Interviewer: The target is carnitine operon protein CaiE from Gammaproteobacteria.

Target sequence: MSYLTAIFYFFFMVITMNTLLRPYLGIYPSINARVFIDPSSVVIGDVRIADDVSIWPLSVLRGDVNYISIGARTNIQDGSVLHVTHKSASNPEGNPLIIGEDVTIGHKVMLHGCTIGNRVLVGMGSIVIDGAIVEDDVILGANSLVTQGKRLESGYLYTGSPAKAIRKLTDAELSHLRYSANNYVEWKNNYLASDNM

Starting binder: SSEAERDKALTEATIAVLREIIKAKGKGHLYVLDHNADIVYAEQKRELEEKIAAADDPDGPEAKELRGILDAVRRARNAMKEAIRILLAE

Structure prediction before any mutation:
Amino acid sequence: MSYLTAIFYFFFMVITMNTLLRPYLGIYPSINARVFIDPSSVVIGDVRIADDVSIWPLSVLRGDVNYISIGARTNIQDGSVLHVTHKSASNPEGNPLIIGEDVTIGHKVMLHGCTIGNRVLVGMGSIVIDGAIVEDDVILGANSLVTQGKRLESGYLYTGSPAKAIRKLTDAELSHLRYSANNYVEWKNNYLASDNM
Amino acid sequence: SSEAERDKALTEATIAVLREIIKAKGKGHLYVLDHNADIVYAEQKRELEEKIAAADDPDGPEAKELRGILDAVRRARNAMKEAIRILLAE
Repeated sequence: MSYLTAIFYFFFMVITMNTLLRPYLGIYPSINARVFIDPSSVVIGDVRIADDVSIWPLSVLRGDVNYISIGARTNIQDGSVLHVTHKSASNPEGNPLIIGEDVTIGHKVMLHGCTIGNRVLVGMGSIVIDGAIVEDDVILGANSLVTQGKRLESGYLYTGSPAKAIRKLTDAELSHLRYSANNYVEWKNNYLASDNM
Repeated sequence: SSEAERDKALTEATIAVLREIIKAKGKGHLYVLDHNADIVYAEQKRELEEKIAAADDPDGPEAKELRGILDAVRRARNAMKEAIRILLAE
């Protein structure tokens, strides 16, 4: 293979690659630097993805009837589903899905029209729905339900269906929240295989 | 230098191609291409590095050719990324 042939082949593959990154009404996902999105994941419409975010296999992010915003170094783990709430007469703005920085969204999590702050762990299998607010520095235990409009207070461990505050987080647990996010940044960098990481 | 001039020329040629793609698919498609460039680069780099590691003579002509191909792929990826950055800033 010649030097020029290698260049053309790279461009051909990039331009013709069939991915699940799709527009909605002409709006494409906005993807920042060093983002990893597994080719099996579906990302549609107004999805705003900050630096060093990772989207792991078989995830669905659908920013069609409102927007999704994901802060830096956040990871969305395998099989998670992220959607939004449409605008209506009773809810003129609808509910976008807003996720802060250094967040870990565990496997098979369902997020719908909620707001999640910074340094949060959403345990695998959990459901967080319309109008819920998870403040900074929260751990939500596996398989928990955060019901409509519920606010989870910063610095606590929440578990259950419906989720209830169990206790304050320890200093070790607080440190782990950023450690978890940083691990996923490192692991997604291995998938990116970048010379500049 | 001639390397920097070739990289600049490649970026400029890439911009011209991407302008035609934008006409057909809209400016937002540049985000898809930017992501695709990362995926394609990672796979081609991995395949080439495996072939280089399997070469009988690491300093032989096969290994040198493969490293040249890898360099070409890296420069193409960089030109695509830079062209996309420029066009998105417009």

Designer: All structures and binding effects here are model predictions, and experiments might show something different.

Interviewer: The first step mutates the binder with H35->Y and R77->H. H35, in helix 2, touches target L21 and I37 and hydrogen-bonds to I37's backbone. R77, in helix 3, meets target F10. Keep or drop?

Designer: Either way; predicted binding hardly shifts, so the start remains the parent sequence. Y35 holds L21 but loses I37, while H77 still meets F10. Binder Y31 gains target Y28, perhaps compensating.

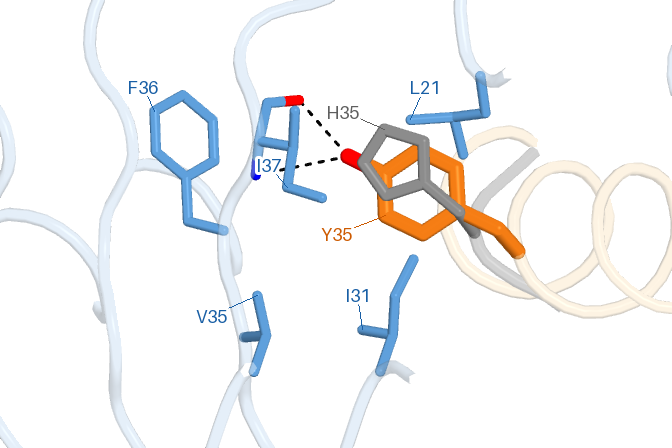
H35->Y near target L21 and I37, with the old side chain gray, the new one orange and target residues blue. Only one of the repeated predictions is pictured each time, with dashes for its possible hydrogen bonds; the text counts only contacts that most of the models share.

Interviewer: E65->Y and R77->V change helix 3 residues that graze target M1 and rest against F10, respectively. Does the modelled complex tighten or loosen?

Designer: Neither, so the parent stays. Y65 contacts M1 and bonds to its backbone, and V77 keeps F10. Binder H35 loses its hydrogen bond, though, which may cancel the gain.

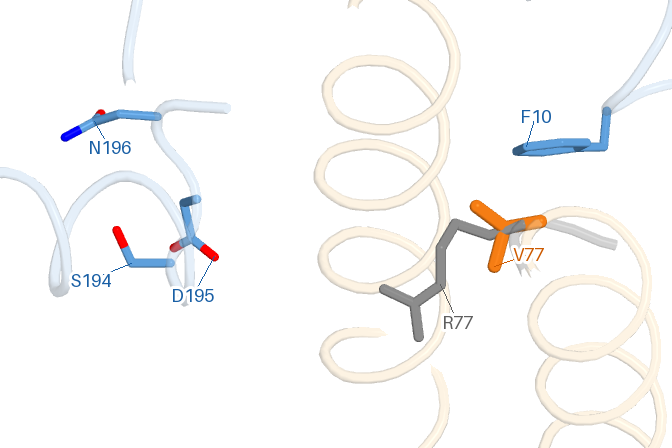
R77->V beside target F10 and D195.

Interviewer: Evaluate H29->F with H35->Y. Binder H29 lies against target Y28, and H35 against L21 and I37.

Designer: It probably outperforms the parent sequence, and both mutations carry forward. F29 keeps Y28, plausibly suiting that ring with a less polar face. Y35 touches target L21 and I31, this time retaining the bond to I37. Neither mutation is tested alone, so they share the credit.

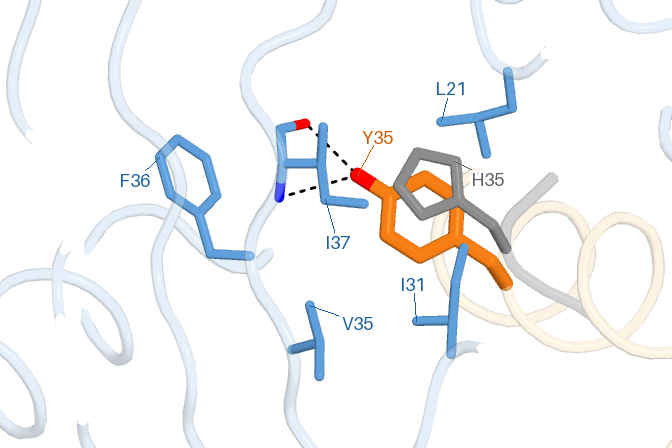
H35->Y among target L21, I31 and I37.

Interviewer: Should I order L33->I with N36->E? In helix 2, L33 touches target V14 and I15. N36 touches V14 and M17 and bonds to V14's backbone.

Designer: No; predicted binding drops. I33 only brushes V14, and E36 keeps just M17. Glutamate cannot donate the hydrogen bond that asparagine's amide can, and isoleucine's branching may fit less well.

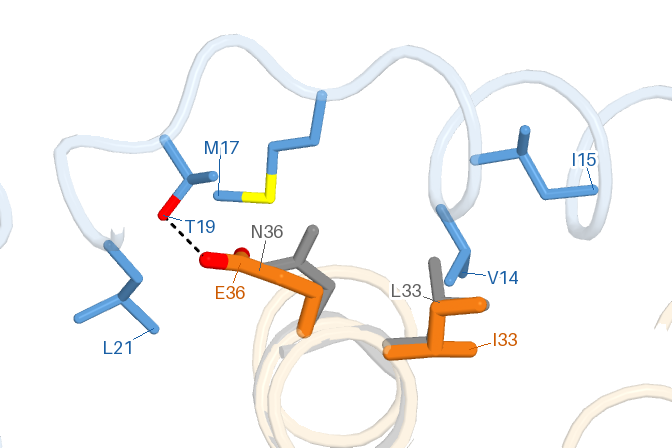
N36->E and L33->I near target V14, I15 and M17.

Interviewer: Classify Y35->S with A72->G. Y35 holds target L21, I31 and I37, while A72, in helix 3, touches target Y3.

Designer: Detrimental to predicted affinity. S35 has no lasting contact, G72 only skims Y3 and I7, and the binder shifts, losing contacts with target Y28, S30 and L21. Both mutations remove nonpolar surface, which likely loosens the fit.

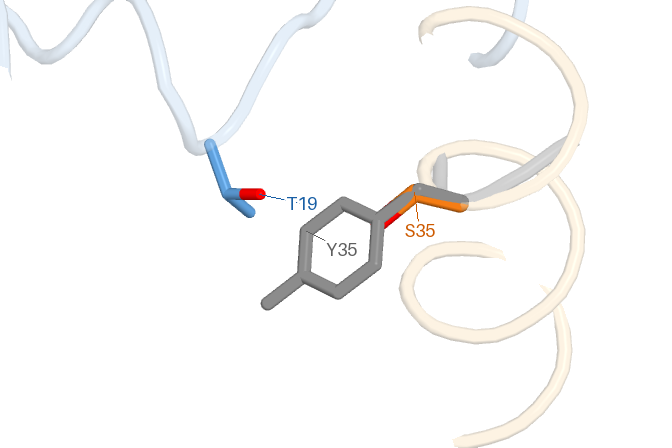
Y35->S near target T19, with the old binder overlaid on the new pose.

Interviewer: Y35->F alters the residue bonded to target I37, and R75->V replaces one grazing target Y3. Keep or drop?

Designer: Drop it; predicted binding suffers. F35 touches L21 and I37 but loses I31 and the hydrogen bond, while V75 remains marginal. That suggests tyrosine's hydroxyl matters, although valine's poorer helix propensity could contribute.

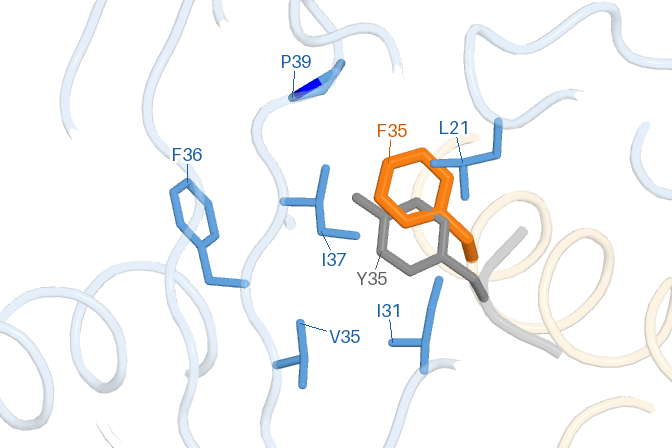
Y35->F among target L21, I31 and I37.

Interviewer: What do E43->K and I69->L do to the modelled complex? E43, in helix 2, brushes target A193. I69, in helix 3, touches target M1.

Designer: They tighten it, giving a new parent sequence. L69 keeps M1, and K43 sits loosely by target D195, where a positive charge may be more welcome. Binder R46 gains a bond to target A193's backbone, and binder I39 reaches target M197, so the benefit may be partly indirect.

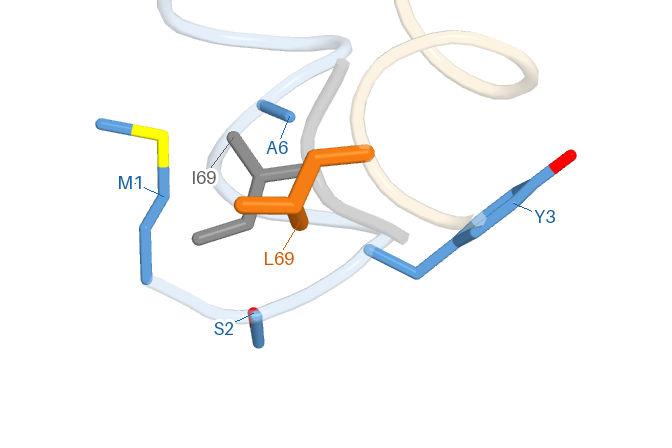
I69->L beside target M1 and Y3.

Interviewer: Evaluate Y31->T with R77->H. Binder Y31 has only glancing contact with target P29, and R77 meets F10.

Designer: It probably outperforms the parent, and both carry forward. T31 hydrogen-bonds to P29's backbone, H77 keeps F10, and binder Y35 adds target V35. A short hydroxyl side chain seems to suit this loop, though its effect isn't isolated.

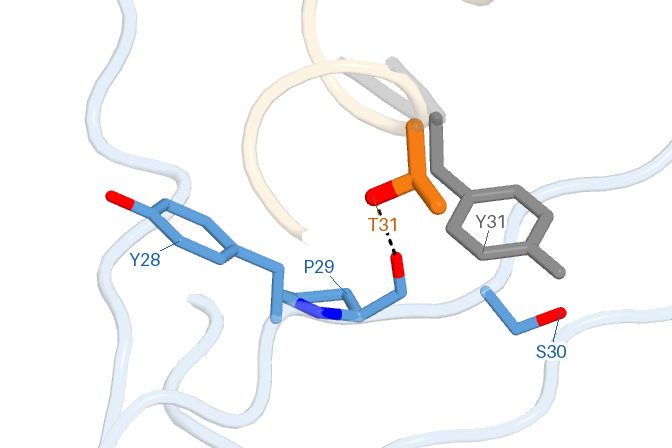
Y31->T beside target Y28, P29 and S30.

Interviewer: Is Y35->I with Y41->A worth ordering? Y35 now touches target L21, I31, V35 and I37. Y41, in helix 2, touches F10.

Designer: No; predicted binding falls sharply. A41 still meets F10, but I35 loses V35, I37 and the hydrogen bond. Binder K25 and R46 lose their bonds too. Isoleucine probably lacks the reach, and certainly the hydroxyl, to replace tyrosine.

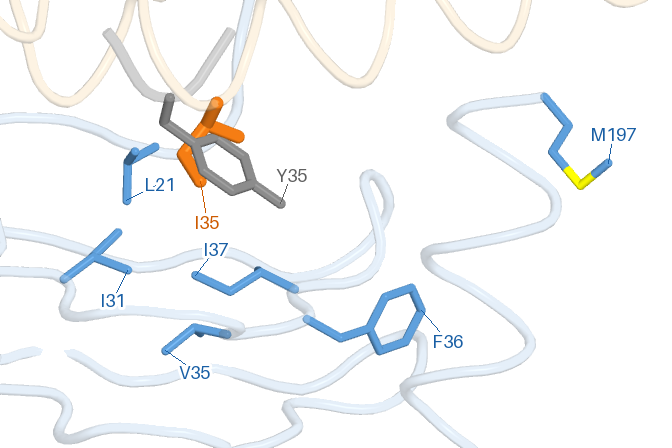
Y35->I among target L21, I31, V35 and I37.

Interviewer: How would you classify A37->W with A72->L? These binder alanines touch target V14 and Y3, respectively.

Designer: Strongly detrimental, by prediction. The model cannot place the binder reliably, so there are no new contacts to interpret. Crowding is a plausible cause, especially with tryptophan against the target's helix.

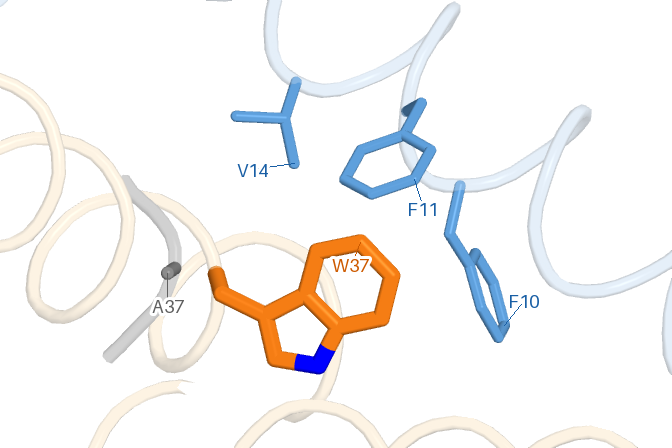
A37->W near target F10, F11 and V14.

Interviewer: Keep or drop K43->M with A76->P? K43 skirts target D195 and M197. A76, in helix 3, nestles against target I7, F10 and F11.

Designer: Drop it; predicted binding suffers badly. P76 retains those neighbours and M43 grazes target M13 and M197, so their contacts explain little. Proline lacks the backbone NH a helix needs and may distort it. Losing lysine's charge could also hurt.

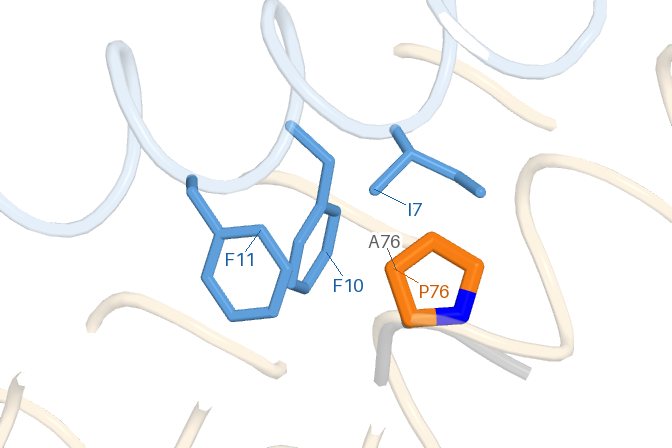
A76->P against target I7, F10 and F11.

Interviewer: Binder L33 touches target V14, and Y41 touches F10. Do L33->K and Y41->F tighten or loosen the modelled complex?

Designer: They loosen it greatly. Yet K33 bonds to the backbones of target V14, I15 and M17, and F41 adds V14. Burying lysine's charge may cost more than those bonds repay. Binder K25 and T31 also lose their bonds to target Y28 and P29.

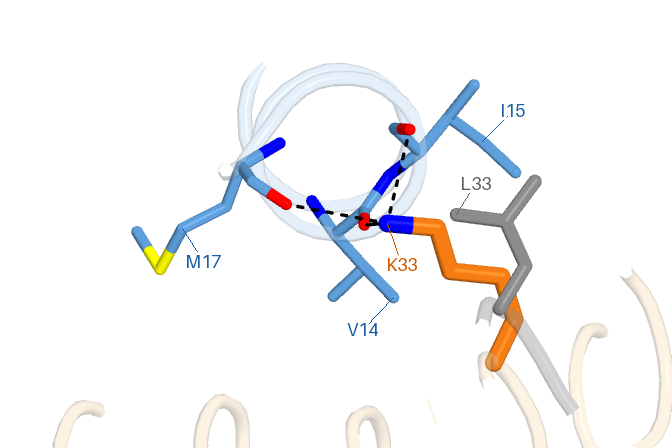
L33->K near target V14, I15 and M17.

Interviewer: Evaluate Q44->F with L69->V. Q44, in helix 2, lies against target Y9 and F10, and L69 against M1.

Designer: It probably matches the parent sequence, which stays. F44 adds target M13 and V69 keeps M1, but binder D71 loses its bond to target Y3. The gains and losses may balance.

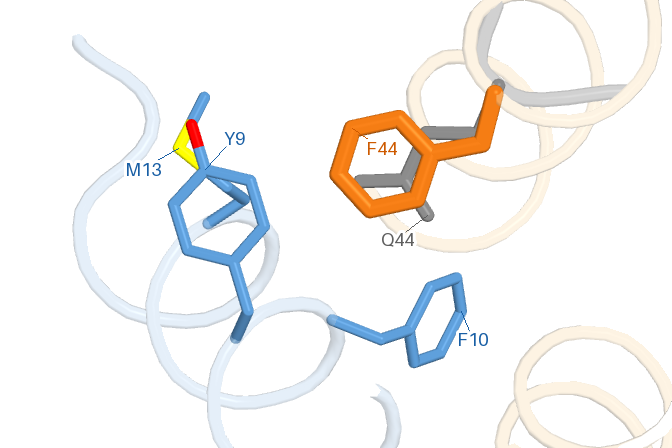
Q44->F beside target Y9, F10 and M13.

Interviewer: Would Y41->A with A42->K be a better or worse order? Y41 touches target F10, and A42 just reaches target L192.

Designer: Neither; predicted binding is about the same, so the parent stands. A41 keeps F10, and K42 lies along target L192 and A193. Unless lysine is compensating, the ring at 41 is dispensable, implicating Y35->I in the earlier large drop.

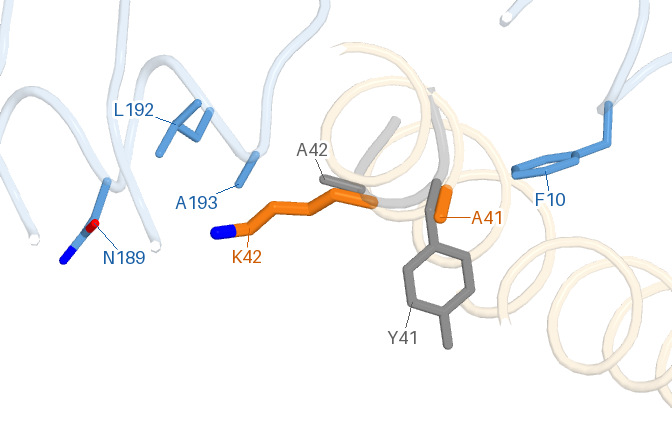
A42->K and Y41->A near target F10, L192 and A193.

Interviewer: Classify E65->Y with G68->M. These helix 3 residues lightly brush target M1 and Y3, respectively.

Designer: Neutral for predicted affinity, so neither carries forward. M68 settles against Y3, while Y65 finds no stable partner. Extra bulk at this edge seems to buy little.

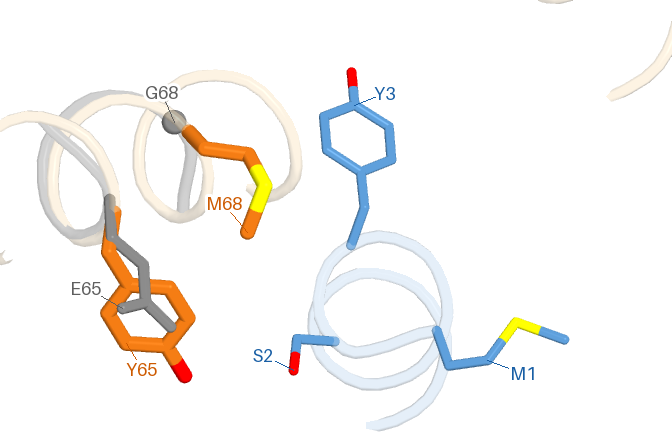
G68->M and E65->Y near target M1, S2 and Y3.

Interviewer: Q44->R replaces a contact with target Y9 and F10, and A72->L one with Y3. Keep or drop?

Designer: Either way; predicted binding barely moves, and the parent stays. R44 loses steady contact, L72 keeps Y3, and binder D71 loses its bond. Since leucine fits here, A37->W is the likelier cause of the earlier unplaceable binder.

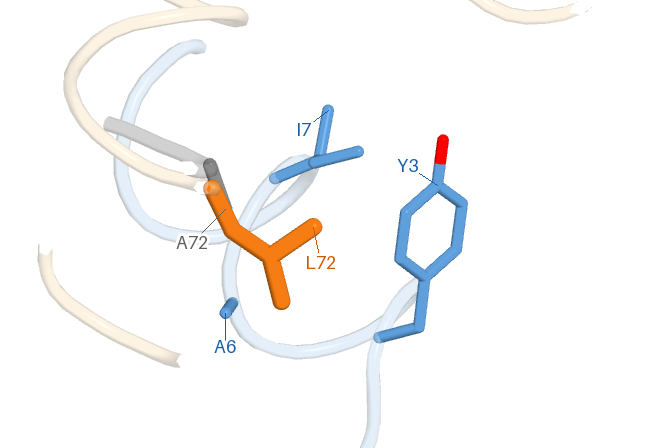
A72->L beside target Y3, A6 and I7.

Interviewer: Which design is best overall?

Designer: The one carrying H29->F, Y31->T, H35->Y, E43->K, I69->L and R77->H. It is predicted to bind far better than the start, with a confidently modelled interface.

Final binder: SSEAERDKALTEATIAVLREIIKAKGKGFLTVLDYNADIVYAKQKRELEEKIAAADDPDGPEAKELRGLLDAVRRAHNAMKEAIRILLAE

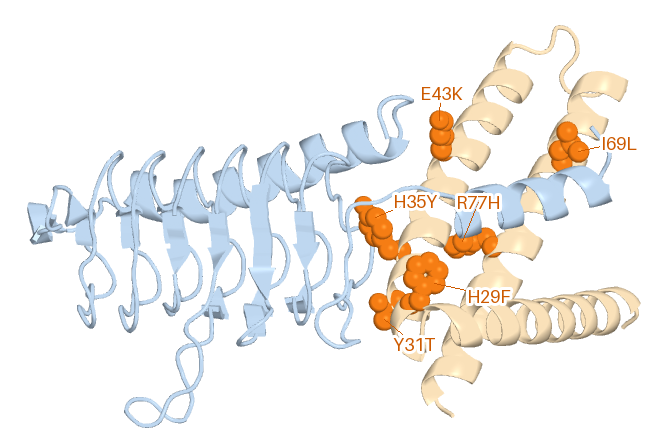
The whole final complex, with the target pale blue, the binder pale orange and side chains differing from the start as orange spheres.

Interviewer: What does this target want from a binder?

Designer: The predictions favor a nonpolar face over target I7, F10, F11, V14 and I15, supplied by binder L10, T14, I21, L33, A37, V40, A76 and M80. Alanine appears to suit the close fit at 37 and 76.

Along the target's loops, they favor binder F29 against Y28 and side chains that bond to backbone: T31 to P29, N36 to V14, and especially Y35 to I37, with its ring among nonpolar residues. Binder K43 near target D195 and L69 against M1 help as a pair, while 41, 44, 65, 68 and 77 tolerate some variety.

The modelled losses, all from paired mutations, argue against replacing Y35, putting charge at 33 or 36, great bulk at 37, or proline at 76. Extra contacts offer little predicted benefit when established ones are lost.